# Editing a nanobody against primosomal replication protein N

The target was primosomal replication protein N from Actinobacillus.

Target sequence: MFSDFPQVIQQKLTVFSPFLEQEVIVKGNLFSQNQKKVSDFIQEITHTAQLLSQQTTEDYADFYATKLLRQFDALNHAVFMLEKADLSAREVFTTSFSFPKNIHALPPARRLNEYRKALRALNEKISWLLEKSYTATNDAEKNTWQLQIEETEYRKMKCQKAIEELEEKLSKI

Starting nanobody (VHH), numbered sequentially rather than by an antibody scheme: QVQLQESGGGLVQAGGSLRLSCAVSGITFSSAILYWYRQAPGKQRELVAIISILDFPIYADSAKGRFTISRDNTKNTVYLQMDNLKPEDTAVYYCNALEGDTKYWGQGTQVTVSS

Predicted complex (target, then binder):
Amino acid sequence: MFSDFPQVIQQKLTVFSPFLEQEVIVKGNLFSQNQKKVSDFIQEITHTAQLLSQQTTEDYADFYATKLLRQFDALNHAVFMLEKADLSAREVFTTSFSFPKNIHALPPARRLNEYRKALRALNEKISWLLEKSYTATNDAEKNTWQLQIEETEYRKMKCQKAIEELEEKLSKI
Amino acid sequence: QVQLQESGGGLVQAGGSLRLSCAVSGITFSSAILYWYRQAPGKQRELVAIISILDFPIYADSAKGRFTISRDNTKNTVYLQMDNLKPEDTAVYYCNALEGDTKYWGQGTQVTVSS
């Protein structure tokens, strides 16, 4: 009935080769576990394809063919979401500003100037991230940018606090 | 009401081609798995081809290399392109849709391949 399908599915499964060691979540009850490596999901799909190739009754062939298609589509969707999020994360904000490695070694006035430069760079990064979030084409991509916005806003708040403390300190002189 | 209407069957000479269509209404077509079955006189119904929600097809040994299943979600229609037809392909062909856990069957269309 479907005697050479284990070989056919192997060709289709090669699309997952770049992701074999990555963990993904596949919702539902199609697999033994919802979260594991892509390679482990592929092993289950391969097993389902072997079961399909061994069927001699139409009811069991129908069952395993349907299961195989659901399993493949579910894994493919999970990997597509991972790939989309990874491609979005590869877009990196760039700036000419480089934060000093040992800022506490600088005199307070010089240190304040570097924090002001950093604040400007953080504001530019937030604007860039907001644009990326606004133009996102799916929820996984948008969530990736939103997390970076939250992290960058926190760094901005810490930078602003450092500026306020240095301005106050320098005004006492 | 769910309706599956097959069309495109008929009489064809061996080596010829036919394209079957199945128009589906009353379900969310884009979320259904779609099947073609056939039943020849005196034989059990057999699965010919199946296509996933994401357009991944599986073919039975008897159909592999000669038949192509496809779907058009904008027309709510599943197709079976049958090439290089043989007298052994003579059967009533049925489309089937699985939405969730419910299967819906068409009435069938006759395909007759003369030698």
């Amino acid at each position: 009935m479907f005697s050479d399908f284990p070989q056919v599915i192997q060709q289709k499964l090669t699309v997952f080769s770049p992701f074999l060691e990555q963990e993904v979540i596949v919702k539902g009850n199609l697999f033994s576990q919802n979260q594991k490596k892509v390679s482990d999901f592929i092993q289950e799909i391969t097993h389902t394809a072997q079961l399909l190739s061994q069927q001699t009754t139409e009811d069991y062939a129908d069952f395993y063919a349907t299961k195989l298609l659901r399993q493949f589509d579910a894994l493919n969707h999970a990997v597509f979401m991972l790939e989309k999020a990874d491609l979005s994360a590869r877009e990196v904000f760039t700036t000419s500003f480089s934060f000093p490695k040992n800022i506490h070694a600088l005199p307070p006035a010089r240190r304040l100037n570097e924090y002001r430069k950093a604040l400007r760079a953080l504001n530019e990064k937030i604007s860039w991230l907001l644009e990326k979030s606004y133009t996102a084409t799916n929820d996984a991509e948008k969530n990736t940018w939103q997390l970076q916005i939250e992290e960058t806003e926190y760094r901005k708040m810490k930078c602003q606090k450092a500026i306020e403390e240095l301005e106050e300190k320098l005004s006492k002189i | 009401q769910v309706q599956l209407q097959e069309s495109g069957g008929g009489l064809v000479q061996a080596g010829g081609s036919l394209r079957l269509s199945c128009a589906v209404s009353g379900i969310t077509f884009s979320s259904a798995i779609l099947y073609w079955y056939r039943q020849a006189p005196g034989k059990q119904r057999e699965l010919v081809a199946i296509i996933s929600i994401l357009d991944f097809p599986i073919y039975a040994d008897s159909a592999k290399g000669r038949f192509t299943i496809s779907r058009d979600n904008t027309k709510n229609t599943v197709y079976l392109q049958m090439d290089n037809l043989k007298p052994e392909d003579t059967a009533v062909y049925y489309c089937n849709a699985l939405e969730g856990d419910t299967k819906y069957w068409g009435q069938g269309t006759q395909v007759t391949v003369s030698s």

All structures and binding effects here came from computation, and none was measured.

## Step 1: Y35W + Y59N

Y35W in CDR1 together with Y59N in CDR2 was predicted to be deleterious. The binder's Y35 had formed a hydrogen bond with target T66. Tryptophan lay against T66 and bonded to target D62 instead, while position 59 only grazed target F2 with either side chain. Elsewhere, binder D61 gained a hydrogen bond to the backbone of target M1, and binder I58 lost touch with target L68.

The bulky indole may have suited this polar spot less well than tyrosine, but the two edits could not be separated. The starting sequence remained the working design.

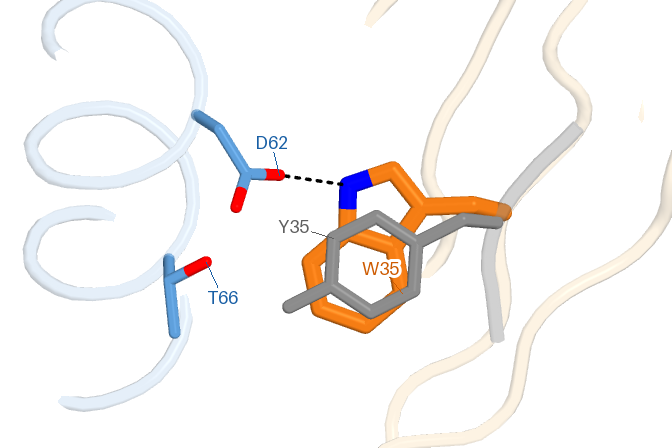
Y35W near target D62 and T66, with the old side chain in gray, the new one in orange and the target's residues in blue. Throughout, dashed lines are the polar contacts of just the one model drawn; only those that persist from model to model count as bonds in the text.

## Step 2: Y59I

On its own, Y59I came out roughly neutral in the prediction and was not kept. Isoleucine brushed target F2 as lightly as tyrosine had, and the neighboring binder I58 exchanged its contact with target L68 for one with A65. Position 59 seemed to contribute little. That cast some suspicion on Y35W in step 1, although tolerating isoleucine need not mean tolerating asparagine.

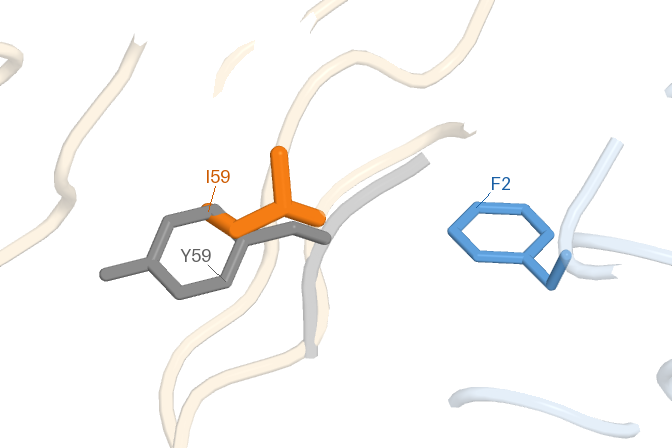
Y59I beside target F2.

## Step 3: S52V

By the model, S52V in CDR2 made the nanobody far less likely to bind. Serine had rested against target L69 while hydrogen bonding to target D73. With valine, the complex could not be modelled reliably, so there were no new contacts to interpret.

Valine has no hydroxyl to offer a carboxylate, and its branched side chain needs more room. Either could have spoiled the fit beside D73. The working design kept S52.

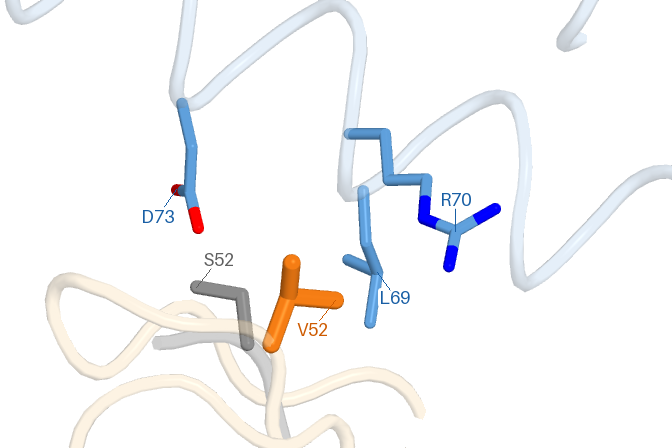
S52V, with the variant laid onto the earlier design's pose, near target L69, R70 and D73.

## Step 4: P57T

P57T, also in CDR2, was predicted to be beneficial and entered the working design. Proline had made no consistent contact with the target. Threonine came just within reach of target F5 and K12, and binder I58 picked up a contact with target A65.

Such light touches hardly explained the gain. One possibility is that releasing proline's backbone constraint let the flanking binder residues, F56 and I58, settle better on the target's hydrophobic surface.

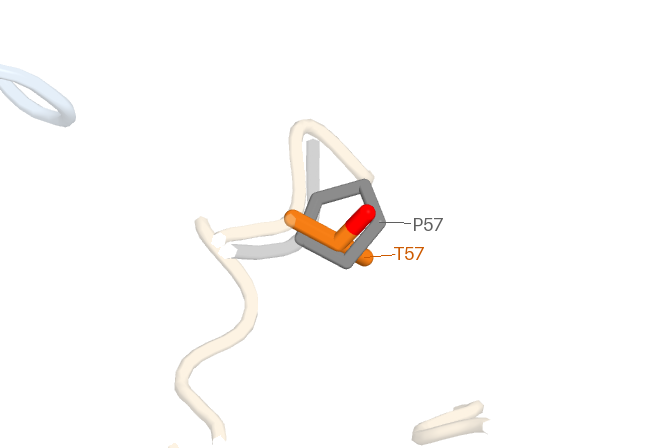
P57T, with no target residue close enough to be drawn.

## Step 5: L54K + F56E

The CDR2 pair L54K + F56E was predicted to be strongly deleterious and was dropped. Binder L54 had leaned on target D73 and bonded to it through the backbone. Binder F56 had nestled among target F5, I9, K12, L69 and F72. The variant yielded no trustworthy binding geometry.

Burying a glutamate in that mostly greasy patch would probably be costly, even with target K12 nearby. The lysine arrived at the same time, however, so its share of the damage was unknown.

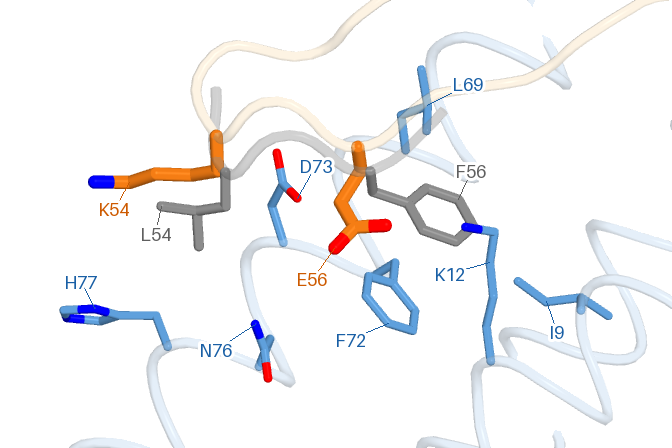
F56E and L54K among target I9, K12, L69, F72, D73, N76 and H77.

## Step 6: Y35F + I58V

With Y35F in CDR1 and I58V in CDR2, the model rated binding less likely, and neither edit was retained. Removing the hydroxyl at position 35 removed the hydrogen bond to target T66, leaving a ring that only skimmed target D62 and T66. Binder I58 had reached target F2, F5, L52, A65, L68 and L69, whereas the shorter valine held only F2, F5 and L69.

Each edit deleted a single heavy atom and gave up an interaction. Either loss, or both, could have accounted for the result.

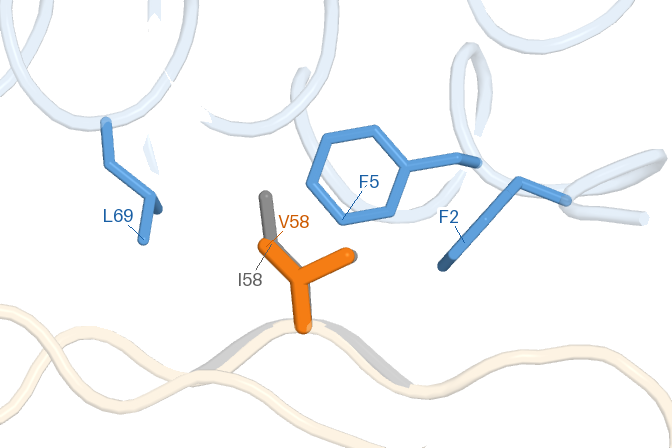
I58V, with the old binder laid onto the new pose, near target F2, F5 and L69.

## Step 7: I51K + L54F

The prediction for I51K + L54F, both in CDR2, was deleterious, so the working design stayed put. Position 51 had only marginal contact with target L69 before and after. Binder F54 spread over target D73, N76 and H77 but lacked leucine's backbone hydrogen bond to D73. Binder I33 shifted from target R70 to L69, binder Y37 pressed against target D62, and binder D101 formed a salt bridge with target R70.

The added contacts did not make a better design. The lost backbone bond may have mattered more, or lysine may have disturbed a position that usually faces into the nanobody's core.

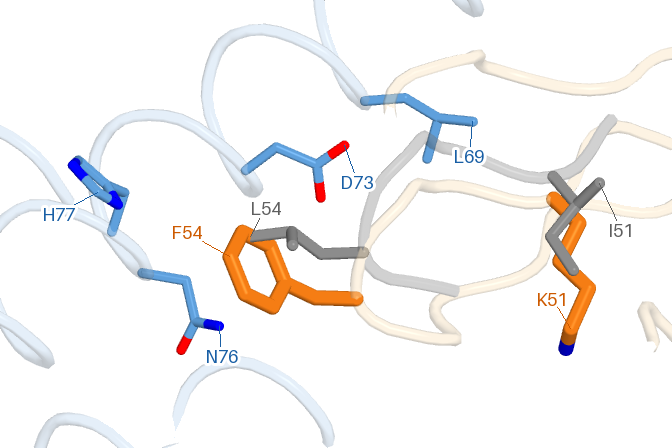
L54F and I51K with target L69, D73, N76 and H77.

## Step 8: I53P + K103R

Combining I53P in CDR2 with K103R in CDR3 made binding more likely, by the model, and both edits were carried forward. Arginine preserved lysine's salt bridge to target D62 and added a hydrogen bond to target T66, as its broad guanidinium group allows. Proline, which has no backbone NH, lost the backbone bond that I53 had made to target D73 and stayed only in glancing contact.

Contacts also appeared on another part of the target. Binder D55 formed a salt bridge with target K156, binder T74 met target I149, and binder D72 came near the like-charged target E153. Arginine's extra bond and a loop stiffened by proline were both plausible sources of the gain.

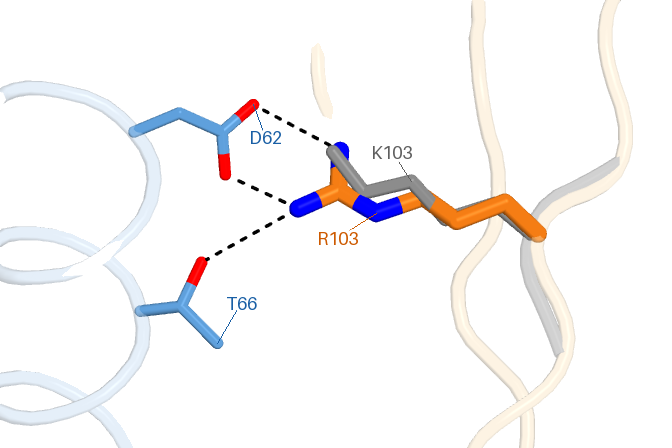
K103R, with the old binder laid onto the new pose, beside target D62 and T66.

## Step 9: D55G

D55G in CDR2 was predicted to be about neutral and was not adopted. Aspartate had hydrogen bonded to target N123 and lain against target K156 in a salt bridge. Glycine made no lasting contact, binder T74 left target I149, and binder D72 moved away from target E153.

Since this outlying patch could be shed with so little effect, it probably added little overall, though relief of the repulsion between the two acids may have offset some loss.

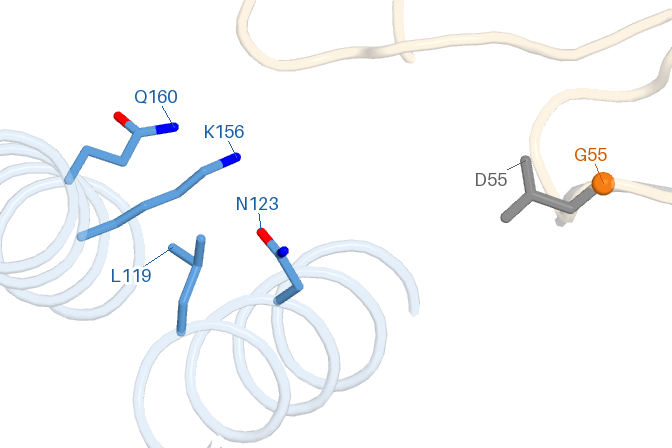
D55G with target L119, N123, K156 and Q160.

## Step 10: I58A

I58A left the nanobody less likely to bind, according to the model. Isoleucine had contacted target F2, F5, A65, L68 and L69, while alanine reached only F5. Binder F56 gained contacts with target F5 and L68, and the outlying contacts with target I149, E153 and K156 disappeared again.

Those outlying losses had been tolerated in step 9, so the likelier cause was the emptied hydrophobic space. This single edit also supported the idea that I58V had contributed in step 6. I58 stayed.

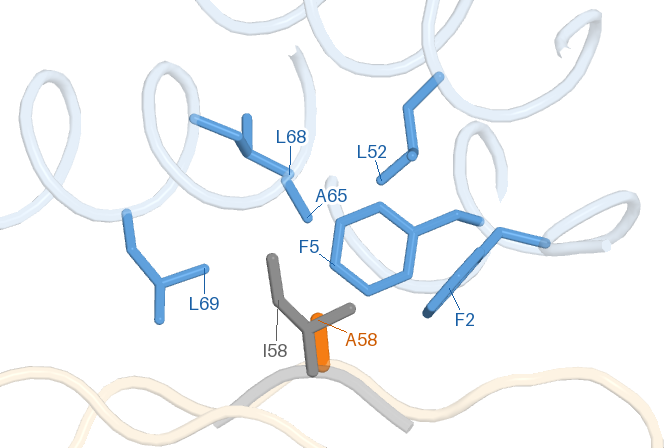
I58A among target F2, F5, L52, A65, L68 and L69.

## Step 11: I50V + F56M

Two CDR2 edits, I50V + F56M, were predicted to be beneficial and joined the working design. Valine kept position 50's contact with target L69 but gave up target A65. Methionine retained phenylalanine's contacts with target K12, L69 and F72 but not I9. Meanwhile, binder I58 reached target L52.

Both edited residues touched less of the target, so their own contacts did not explain the improvement. Perhaps a smaller side chain and a more flexible one, both still hydrophobic, let the surface around binder I58 seat better. Neither edit could be credited alone.

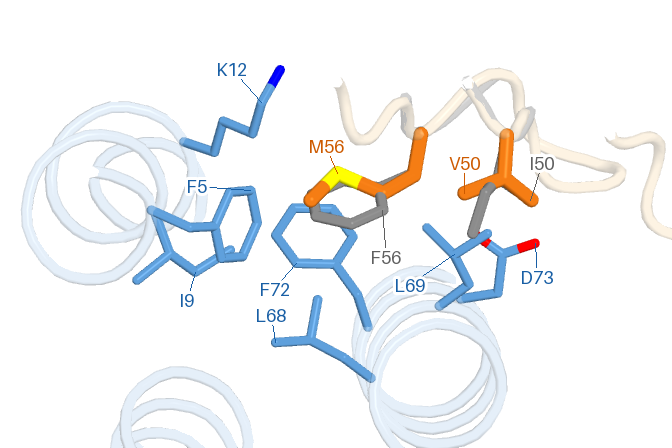
F56M and I50V with target F5, I9, K12, L68, L69, F72 and D73.

## Step 12: L98S + R103N

Binding became much less likely in the model with L98S + R103N in CDR3, and the pair was discarded. The short, uncharged asparagine had no stable target contact, forfeiting arginine's salt bridge to target D62 and hydrogen bond to target T66. Binder L98 had only brushed target T66 and R70, and serine still brushed R70. Binder Y37 gained some packing against D62.

The lost charge pair was the most obvious explanation, although L98 might also have helped support the loop.

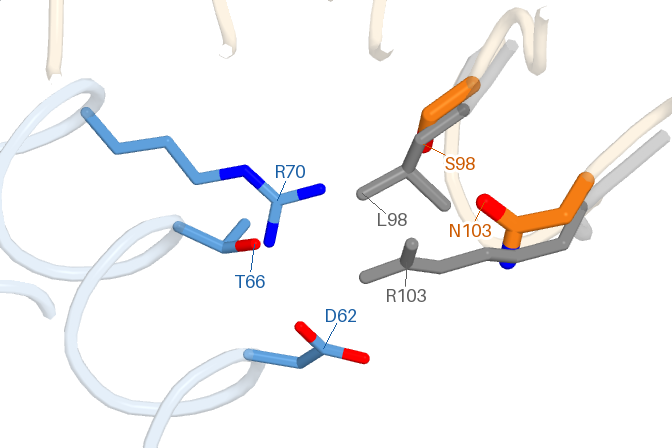
R103N and L98S near target D62, T66 and R70.

## Step 13: M56F + R103K

Restoring two starting residues with M56F + R103K was predicted to be deleterious. Phenylalanine added target F5 and I9 to the contacts methionine had made. Lysine kept the salt bridge with target D62 but lost the hydrogen bond to target T66.

This agreed with steps 8 and 11 without showing which position mattered more. Once again, wider hydrophobic contact did not guarantee a better prediction. The working design held on to M56 and R103.

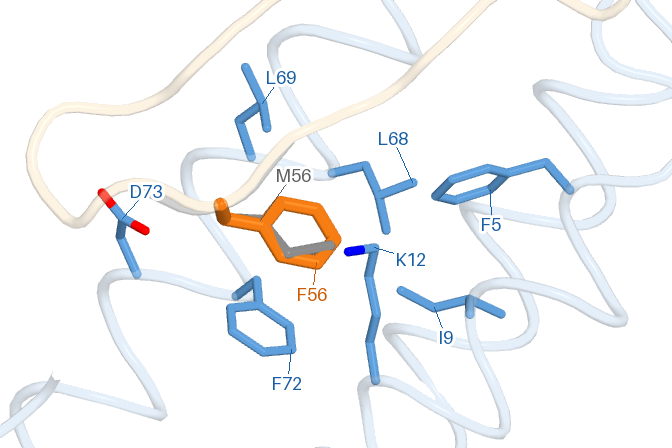
M56F, with the old binder laid onto the new pose, among target F5, I9, K12, L68, L69, F72 and D73.

## Step 14: I51H + P53N

The model found I51H + P53N in CDR2 strongly deleterious, and neither was kept. Histidine lost position 51's faint contact with target L69, while asparagine touched target D73 as lightly as proline had. Binder L54 lost its backbone hydrogen bond to D73 and binder I33 came off target R70, although binder M56 gained target F5 and I9.

Because the main changes lay at unedited residues, an altered loop shape seemed a reasonable inference. The same L54-position bond and I33 contact had vanished in step 7, which also replaced I51 as part of a pair.

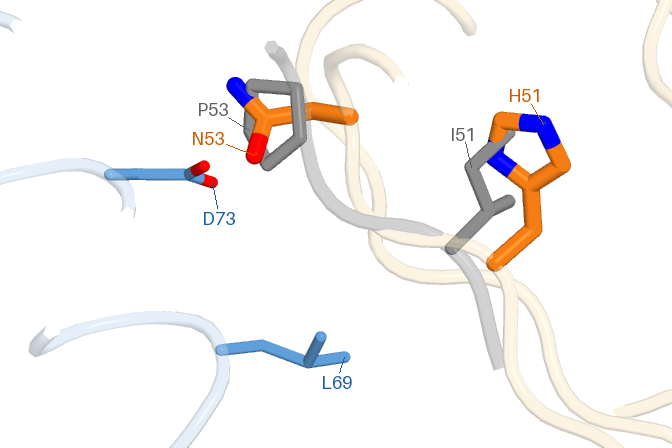
P53N and I51H beside target L69 and D73.

## Step 15: P53Y

P53Y alone made the nanobody less likely to bind, by the model, so proline remained. Tyrosine lay more fully against target D73 than proline had, and the contacts therefore gave no clear reason for the decline. Proline's value may have been in shaping CDR2, which would also fit the comparisons with isoleucine in step 8 and asparagine in step 14.

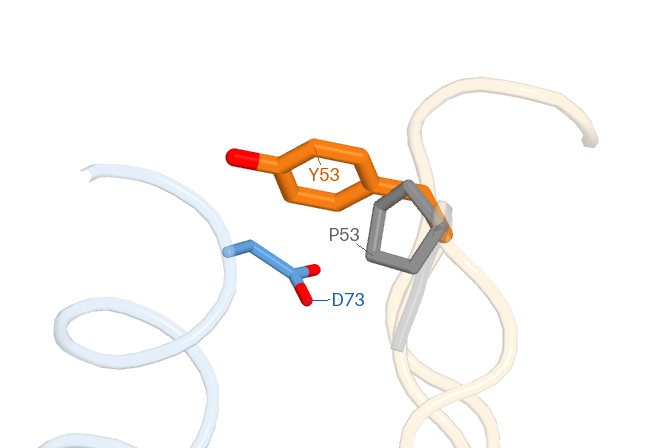
P53Y next to target D73.

## The final design: I50V + I53P + F56M + P57T + K103R

The best design was the one reached in step 11, which the model rated far more likely to bind than the starting nanobody. Its interface was predicted with confidence.

Final sequence: QVQLQESGGGLVQAGGSLRLSCAVSGITFSSAILYWYRQAPGKQRELVAVISPLDMTIYADSAKGRFTISRDNTKNTVYLQMDNLKPEDTAVYYCNALEGDTRYWGQGTQVTVSS

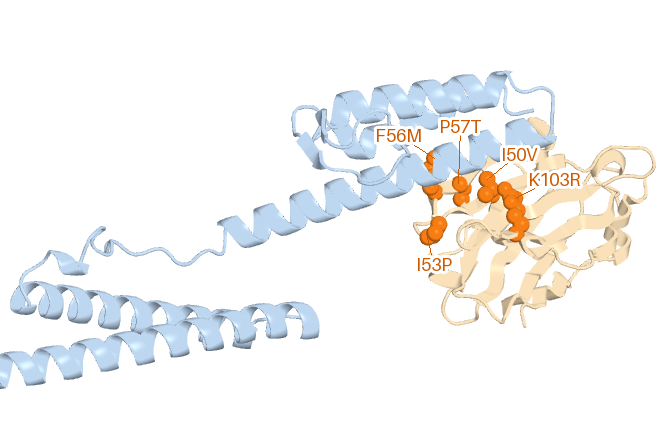
The whole final complex, with the target in pale blue, the binder in pale orange and the side chains that differ from the start as orange spheres.

## What this target wants from a binder

The predictions favored hydrophobic CDR2 side chains over the target surface formed by F2, F5, L52, A65, L68, L69 and F72. Binder position 58 did best with isoleucine's full bulk, accompanied by V50 and M56. Framework residues completed this side of the interface, with binder L47 and A60 against target F2 and binder D61 bonded to target M1 and S3, though none of these was edited.

Around that patch, the predictions favored hydrogen bond donors for the target's acids. Target D73 took the small hydroxyl side chain of binder S52 and the backbone of binder L54. Target D62 and T66 were bridged by binder R103, supported by the binder tyrosines Y37 and Y35. Binder P53 and T57 were preferred despite little direct contact, possibly for their effect on loop shape.

The clearest things to avoid, each predicted deleterious alone, were valine at binder position 52, alanine at 58 and tyrosine at 53. Paired edits also argued, less directly, against charges at 54 and 56, replacing Y35 or I51, and removing the positive charge at 103. Overall, the model favored keeping the central packing and polar bonds intact over simply touching more of the target.